# Reading a nanobody interface on SinR

The nanobody covers a patch of helices and adjoining loops on SinR, a helix-turn-helix transcriptional regulator from Pseudomonadota. This surface mixes nonpolar side chains with charged groups and exposed backbone.

Target sequence: MKISRMKSLTKKFGHRIKYLRTMRGYSQEQFAEKCGFARTYMSRIETGGANPSLIALEVLATALEVSLSQLLNFEEKDSESKP

Starting nanobody: QVQLVESGGGSVQAGGSLRLSCAASGNISKYALVGWFRQAPGKEREGVAALYTRIRLTYYADSVKGRFTVSLDNAKNTVYLQMNSLKPEDTALYYCAAISFGDFDTDDLVGGMNYWGQGTQVTVSA

Modelled complex:
């Protein structure tokens, strides 16, 4: 079974993670360390190359100090303007 | 080389309490996750509780939730498992385990542990 739909979802999630991390001033490396993730795993998350487990989502949400629903809120607007 | 040493096991009557300790060589906070596992005679090893050292997140097996508490003392390089309201079915060899960093593409968070202690026996009599 192909998982092309999953890759679209994981790319959207990866962009959400990068957005939340950078808004808080974390480098990717600093954030990976805070989460206890391998640096390469964090990179795969942000590029959409990883499919994080529910446990990993809880770690990410906790480290970003947001609820799980706030973490996954990437289908709704995040009050952004386009150039 | 990482060494984890468990202590605090022993025999206790049902309803009693024990506190297990897991002392690490070096700085325990360099491990992202520290967990407690147990293995009863004739059974497979199971996860009991886990603690993240750098964020406030803990996990418990349903069978121990509300009775067991995992905690970290950074100054002593030690993770504790406080076991209250002990039952005969809690009888097992208890292990401490840790991992420095993980790849969590699955829900097998505790199954990916890289460093293990030798275990400490807990026996709960009726």
């Amino acid at each position: 079974m192909k998982i092309s739909r999953m890759k679209s979802l994981t790319k959207k999630f990866g962009h959400r993670i990068k957005y939340l991390r950078t808004m808080r001033g974390y480098s990717q490396e600093q954030f990976a360390e805070k989460c206890g993730f391998a640096r390469t795993y964090m990179s795969r998350i942000e590029t959409g190359g990883a499919n994080p487990s529910l446990i990993a989502l809880e770690v990410l949400a906790t480290a970003l100090e947001v609820s799980l629903s706030q973490l996954l809120n990437f289908e709704e607007k995040d009050s952004e303007s386009k150039p | 080389q990482v060494q984890l040493v468990e202590s605090g096991g022993g025999s206790v009557q049902a309803g009693g309490s024990l506190r297990l300790s897991c002392a690490a060589s070096g700085n325990i906070s360099k491990y992202a996750l520290v967990g407690w596992f147990r293995q009863a005679p004739g059974k497979e090893r199971e996860g009991v509780a886990a603690l993240y050292t750098r964020i406030r997140l803990t996990y418990y097996a349903d069978s121990v939730k509300g009775r067991f508490t995992v905690s970290l003392d950074n100054a002593k390089n030690t993770v504790y498992l406080q076991m209250n309201s002990l039952k005969p079915e809690d009888t097992a060899l208890y292990y401490c385990a840790a991992i420095s960093f993980g790849d969590f593409d699955t829900d097998d968070l505790v199954g990916g542990m890289n460093y293990w202690g030798q275990g400490t026996q807990v026996t709960v009599s009726a």

All structures here are predictions, and every outcome is computed from them rather than measured. Residues are numbered sequentially along each chain, without an antibody numbering scheme.

Initially, the binder's CDR2 loop lies against target helices around K34 and V59, CDR3 reaches target F37, Y41, R44 and S53, and CDR1 meets target G36. Each step mutates the working design, the best binder so far. Both chains have an I55, and target residues are always marked as such.

## CDR2 and CDR3 on the target helices

What happens with I55A/F104Y, which shortens a CDR2 side chain and adds a hydroxyl in CDR3?

Predicted binding is reduced, and the starting design stays. Binder I55 sits among target K34, V59, T62 and A63, while F104 rests against target F37 and A56 and hydrogen-bonds through its backbone to target Y41 and S53. The variant cannot be placed reliably. Lost nonpolar packing is a plausible cause, but neither mutation is tested alone.

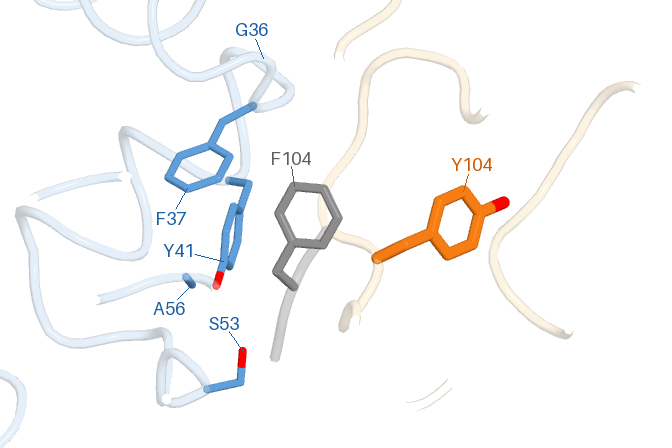
F104Y is overlaid on the earlier pose near target G36, F37, Y41, S53 and A56, with the old side chain gray, the new one orange and target residues blue. Each close-up shows one of several predicted models, with close polar atoms joined by dashes; the text goes by what most predictions agree on, which may be fewer bonds.

How does Y52L/D105A, again spanning CDR2 and CDR3, fare?

The calculation disfavors it. Y52 lies against target V59, and D105 touches target Y41 while forming a salt bridge with target R44. Leucine has less reach than tyrosine and alanine cannot pair with a charge, so either might contribute, although no dependable pose emerges to show this.

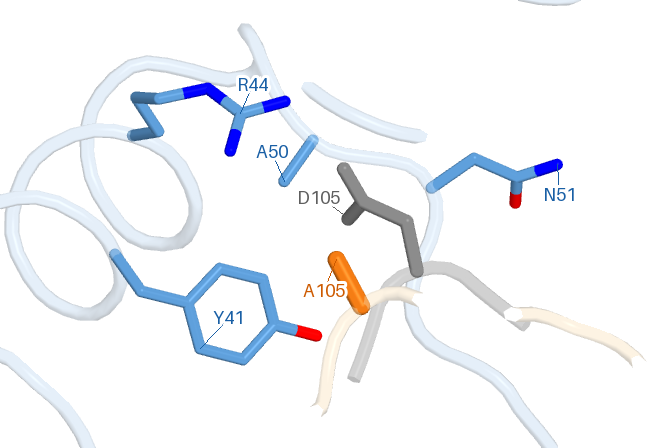
D105A is shown with target Y41, R44, A50 and N51.

What comes of putting a ring into each of these loops with I55Y/D105H?

The pair is predicted to be deleterious. Tyrosine may crowd the space that binder I55 fills between target K34 and A63, and histidine lacks the negative charge that D105 offers target R44. Both ideas are inferences, since the variant's placement is uncertain.

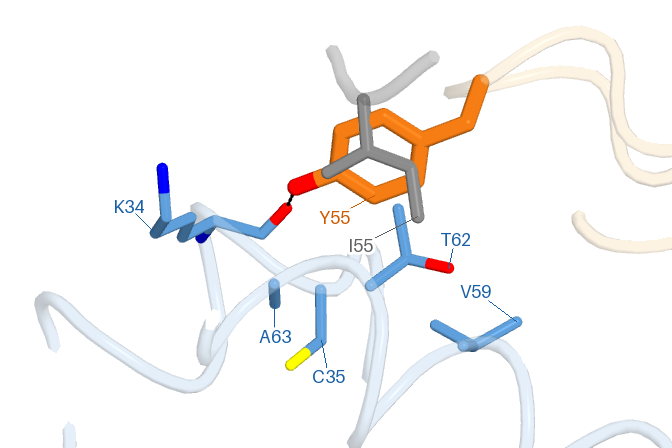
Binder I55Y appears among target K34, C35, V59, T62 and A63.

How does R54Y/F104D, in CDR2 and CDR3, compare with the working design?

Its predicted binding is reduced. R54 lies against target E33 and hydrogen-bonds to its backbone, while F104 covers nonpolar target F37 and A56. The mutations replace a flexible hydrogen-bond donor with a rigid ring, and a large hydrophobe with a short acid. With no trustworthy model of the complex, their effects remain unresolved.

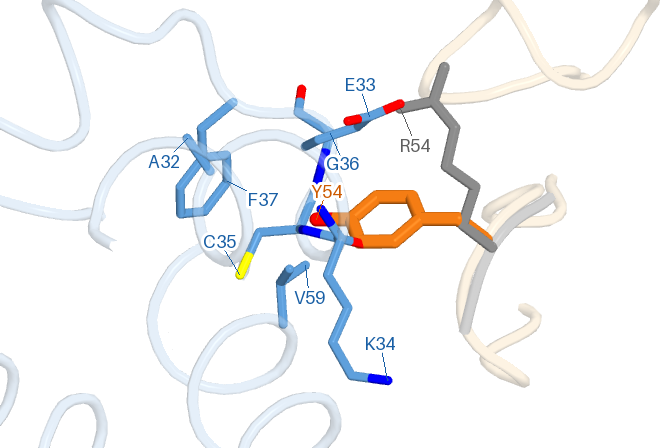
R54Y is overlaid on the earlier pose, near target residues including E33, K34 and G36.

What do the nonpolar CDR3 exchanges F101L/L109M do?

They are disfavored by the calculation. F101 contacts target F37 and A38, L109 contacts target I55, and their replacements yield no convincing binding mode. Preserving hydrophobic character is evidently not enough for this pair, perhaps because shape also matters.

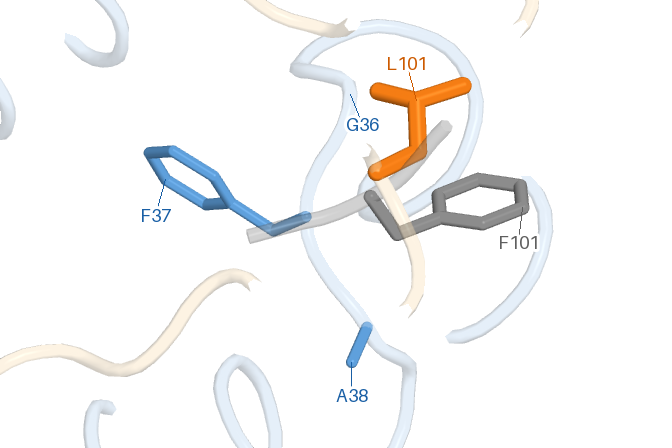
F101L is shown beside target G36, F37 and A38.

What is the effect of L57I/Y59R, both in CDR2?

It is predicted to be deleterious. L57 leans on target E58 and V59, while Y59 covers target I55 and hydrogen-bonds to target E58. Arginine might seem a natural partner for that glutamate, but the variant has no reliable pose. Losing the ring, or moving the branch point at position 57, may spoil the fit against the helix.

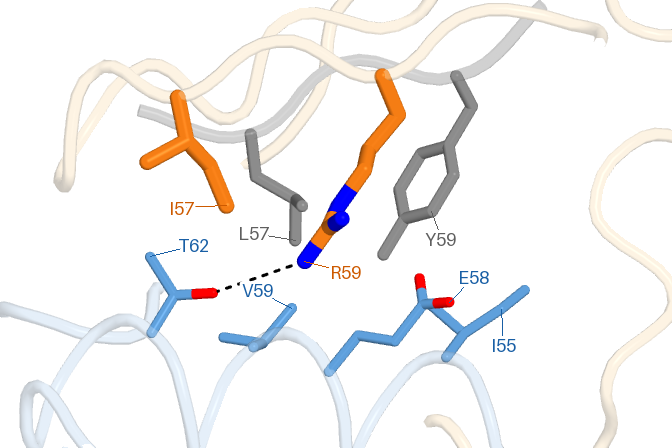
L57I/Y59R is shown with target I55, E58, V59 and T62.

## CDR3 and its neighbors along the target loops

Where does S100M/T106A in CDR3 leave the design?

Predicted binding is essentially unchanged, and the starting design is retained. S100 only grazes target G36, and the T106 backbone hydrogen-bonds to target S53. Neither replacement keeps a consistent contact, and the salt bridge from D103 to target R44 also disappears. The contacts do not explain why these losses cost so little.

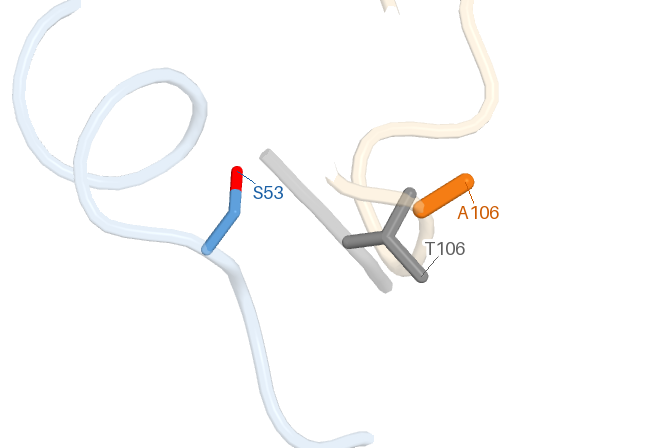
T106A is shown next to target S53.

What follows when adjacent CDR3 residues change together in F101R/G102I?

Predicted binding is improved, and this becomes the working design. R101 keeps the contact with target A38 but gives up target F37, which I102 now covers. Position 102 also retains its backbone hydrogen bond to the backbone of target G36 and adds one to that of target A38.

Elsewhere, D103 loses contact with target Y41, and F104 loses target F37 and its backbone pairing with target S53. The extended, strand-like pairing at 102 may outweigh these losses, though the credit belongs to the mutations jointly.

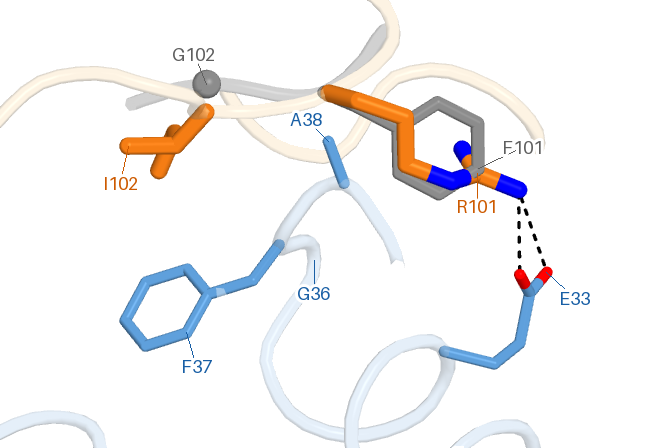
F101R/G102I is shown with target E33, G36, F37 and A38.

How does the working design respond to R54Y/R101N, which removes an arginine each from CDR2 and CDR3?

Predicted binding is sharply reduced. R54 had hydrogen-bonded to the backbone of target E33, and R101 had rested on target A38; the variant cannot be positioned with confidence. R54Y has now appeared in two disfavored pairs, which casts suspicion on it without isolating it.

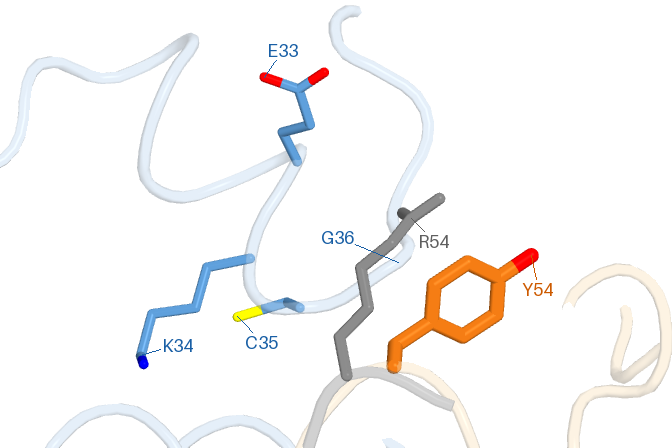
R54Y appears beside target E33, K34, C35 and G36.

What about removing two CDR3 charges with D105N/D107F?

The calculation disfavors this step. D105 had hydrogen-bonded to target Y41 and the backbone of target N51, nestling against target A50 and N51, while D107 brushed target S53 and I55. Neither new residue engages steadily. R54 gains contact with target K34, and F104 with target F37 and Y41, but Y59 loses target I55. The added packing apparently does not make up for the losses.

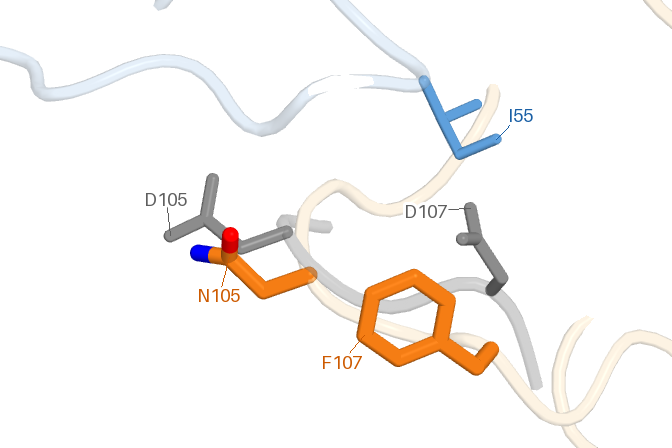
D105N/D107F is shown near target I55, with the old binder overlaid on the new pose.

How does the conservative CDR3 pair R101K/I102L turn out?

It is predicted to be deleterious. K101 still meets target A38, and L102 keeps both the contact with target F37 and the backbone bonds to target G36 and A38. These unchanged contacts do not explain the result, and R101 and I102 stay in the working design.

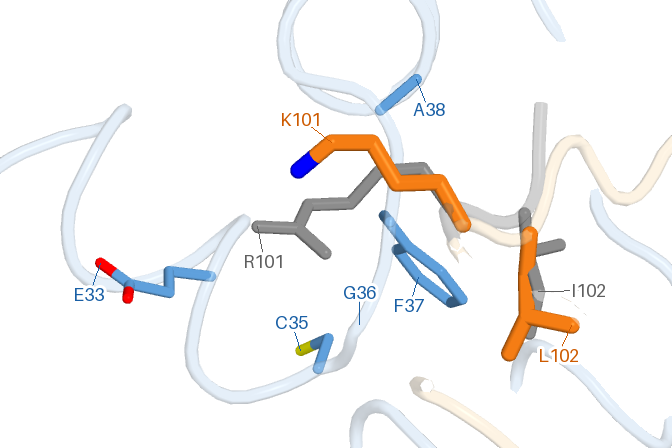
R101K/I102L is shown with target E33, C35, G36, F37 and A38.

What does A32D/I102V, in CDR1 and CDR3, bring?

It is strongly disfavored by the calculation. Binder A32 sits against target G36, the same residue that pairs with the I102 backbone, and the variant yields no credible pose. Aspartate may force a charge into a tight space, while valine may offer target F37 too little surface.

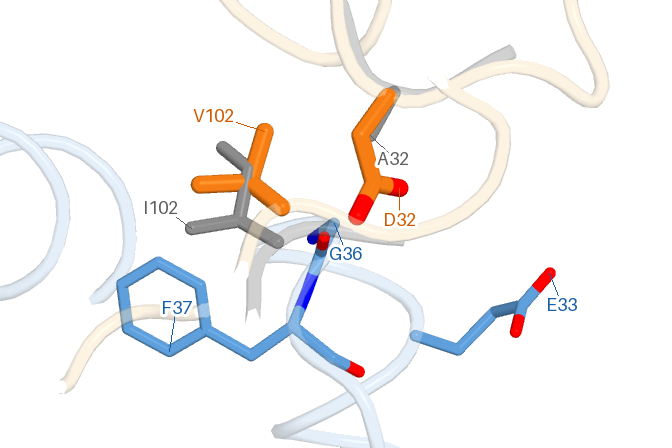
A32D/I102V is overlaid on the earlier pose beside target E33, G36 and F37.

What happens when the CDR3 aspartates are instead changed by D105Y/D107G?

Predicted binding is reduced. Y105 lies against target I55, in place of the aspartate's contacts with target Y41, A50 and N51. G107 only skims target I55, losing the faint contact with target S53. As with D105N/D107F, the loss of hydrogen bonds is a plausible cost.

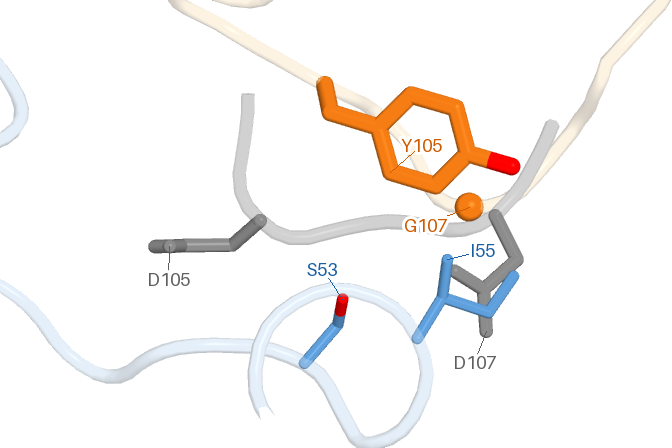
D105Y/D107G is shown near target S53 and I55, with the old binder overlaid on the new pose.

## Around target Y41, R44 and V59

How does Y52F/D103S, removing a CDR2 hydroxyl and a CDR3 charge, perform?

It is predicted to be beneficial, and both mutations are carried forward. F52 keeps the contact with target V59, so that contact does not need the hydroxyl. S103 keeps the hydrogen bond to target R44, which D103 was by now making through its backbone. D105 gains packing against target Y41, but the contacts offer little else to explain the gain.

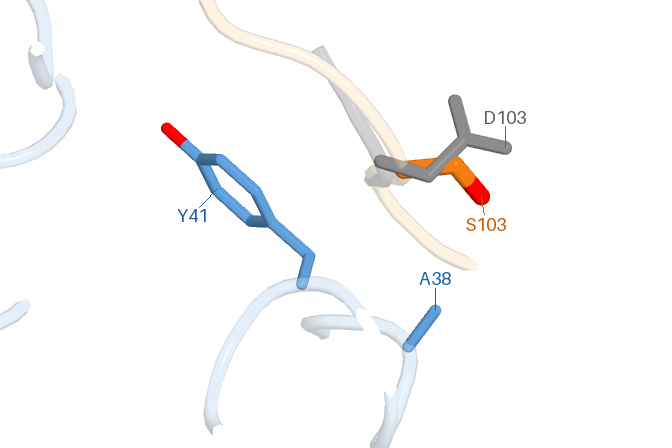
D103S is shown with target A38 and Y41.

What results from R56G/F104E, which removes a CDR2 side chain and puts an acid in CDR3?

The calculation favors it, and it becomes the working design. R56 had only a glancing contact with target T62, and G56 has no regular partner. F104, by now scarcely reaching target Y41, gives way to a glutamate that lies against target Y41 and A50 and forms a salt bridge with target R44. D105 loses its packing on target Y41.

The new charge pair is a likely contributor, though R56G may also help. The earlier, disfavored acid at 104 was shorter, came with R54Y and replaced a phenylalanine that was still well engaged.

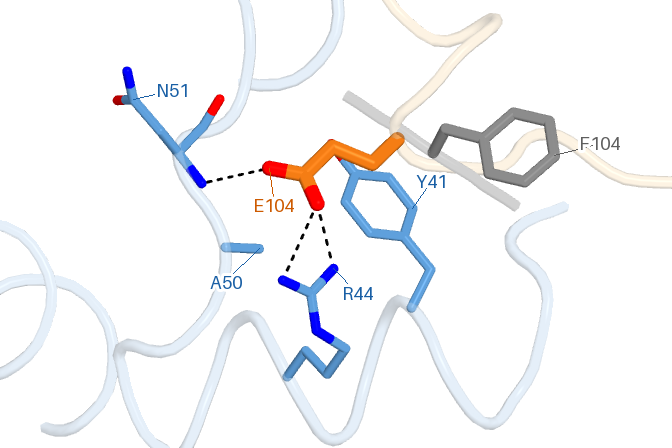
F104E appears among target Y41, R44, A50 and N51.

What is the effect of K30S/T106L, in CDR1 and CDR3?

It is predicted to be neutral and is not kept. Position 30 has no lasting target contact in either form, and L106 just brushes target S53 where T106 had no steady partner. S103 picks up a backbone hydrogen bond to target R44, while the salt bridges from R54 to target E33 and from E104 to target R44 vanish. This cautions against treating either bridge as indispensable.

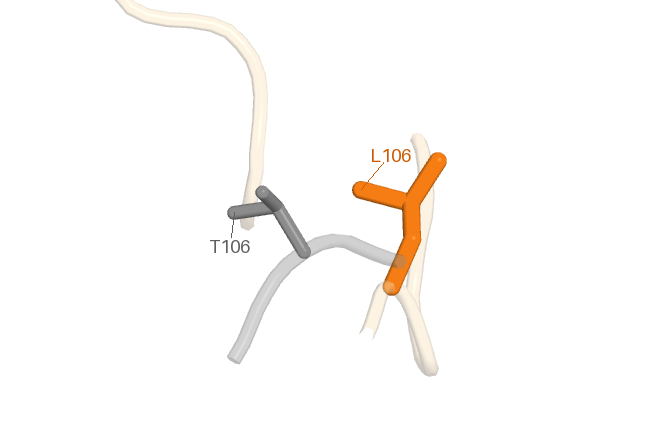
T106L is shown with no target residue near enough to be drawn.

## CDR2 and CDR3 beside target S53 to A63

How does reshaping the nonpolar face of CDR2 with F52M/I55W play out?

Predicted binding is greatly reduced. F52 now spans target I55 and V59, whereas M52 reaches only target V59. W55 keeps target K34, T62 and A63 and adds a hydrogen bond to the backbone of target K34, but loses target V59. A close fit to this helix may matter more than extra bulk or an added hydrogen bond.

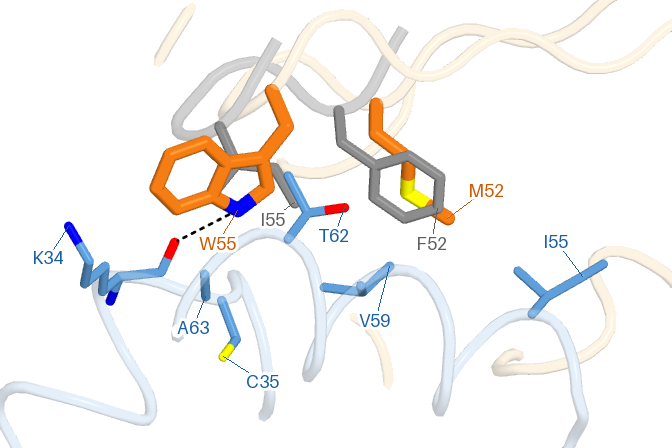
F52M/I55W is shown with target K34, C35, I55, V59, T62 and A63.

Where does T106L/L109I in CDR3 lead?

Predicted binding is about unchanged, so the working design stands. I109 contacts target I55 as leucine did, and L106 adds a backbone hydrogen bond to target S53. D105 also gains hydrogen bonds to target S53, and R54 gains contact with target K34. The contacts leave unexplained why these additions bring no clear benefit.

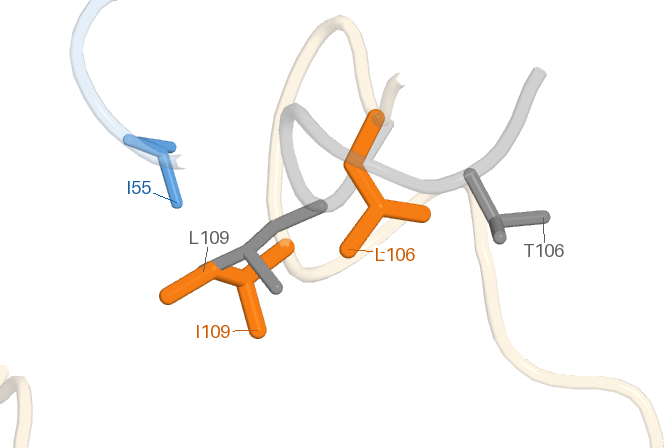
T106L/L109I is shown near target I55.

What does E104F/D107E do, restoring one CDR3 ring and lengthening a nearby acid?

It is predicted to be deleterious. F104 makes only faint contact with target Y41 and R44, giving up the glutamate's packing and salt bridge. In the working design, D107 has settled against target Y41, S53 and A56, with hydrogen bonds to target Y41 and S53; E107 merely skims target S53 and I55. The longer acid may not fit this network, but its effect cannot be separated from that of E104F.

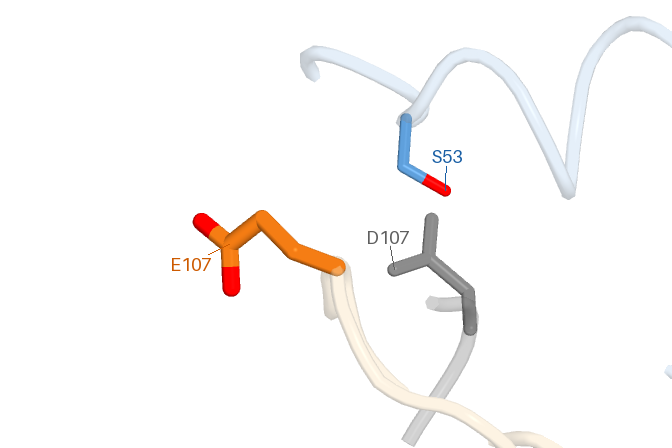
D107E is shown beside target S53, with the old binder overlaid on the new pose.

## The whole interface

The best design overall arises at the R56G/F104E step and carries Y52F/R56G/F101R/G102I/D103S/F104E. Its predicted binding is greatly improved over the start, although the modelled interface is only moderately confident.

Final nanobody: QVQLVESGGGSVQAGGSLRLSCAASGNISKYALVGWFRQAPGKEREGVAALFTRIGLTYYADSVKGRFTVSLDNAKNTVYLQMNSLKPEDTALYYCAAISRISEDTDDLVGGMNYWGQGTQVTVSA

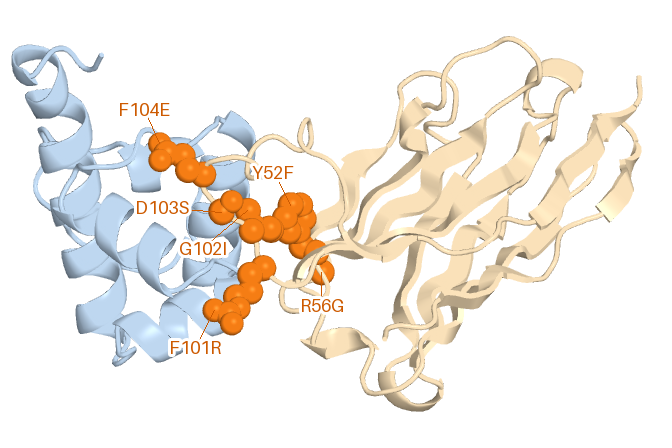
The final complex shows the target in pale blue and the binder in pale orange, with side chains that differ from the start as orange spheres.

Against the target helix from I55 to A63, the predictions favor a fitted, mostly nonpolar surface made of binder F52, I55, L57, Y59 and L109, with Y59 also hydrogen-bonding to target E58. Beside it, binder R54 supplies a long, positive partner for target E33.

Along the target loop from G36 to A38, they favor a small binder A32 and the combination of R101 with I102, which pairs backbone to backbone while covering target F37. Around target Y41, R44 and S53, they favor an acidic CDR3, with the longer E104 reaching target R44, the shorter D107 bonding to target Y41 and S53, and D105 retained.

The predictions argue against shrinking binder I55 or making it aromatic, losing the ring at 52 or 59, placing tyrosine at 54 or a charge at 32, and replacing the aspartates at 105 and 107. Even the conservative R101K/I102L is disfavored, whereas binder positions 30, 100 and 106 tolerate the changes tried, as does 109 with isoleucine. Because the mutations come in pairs, these preferences are firmest for the combinations tested.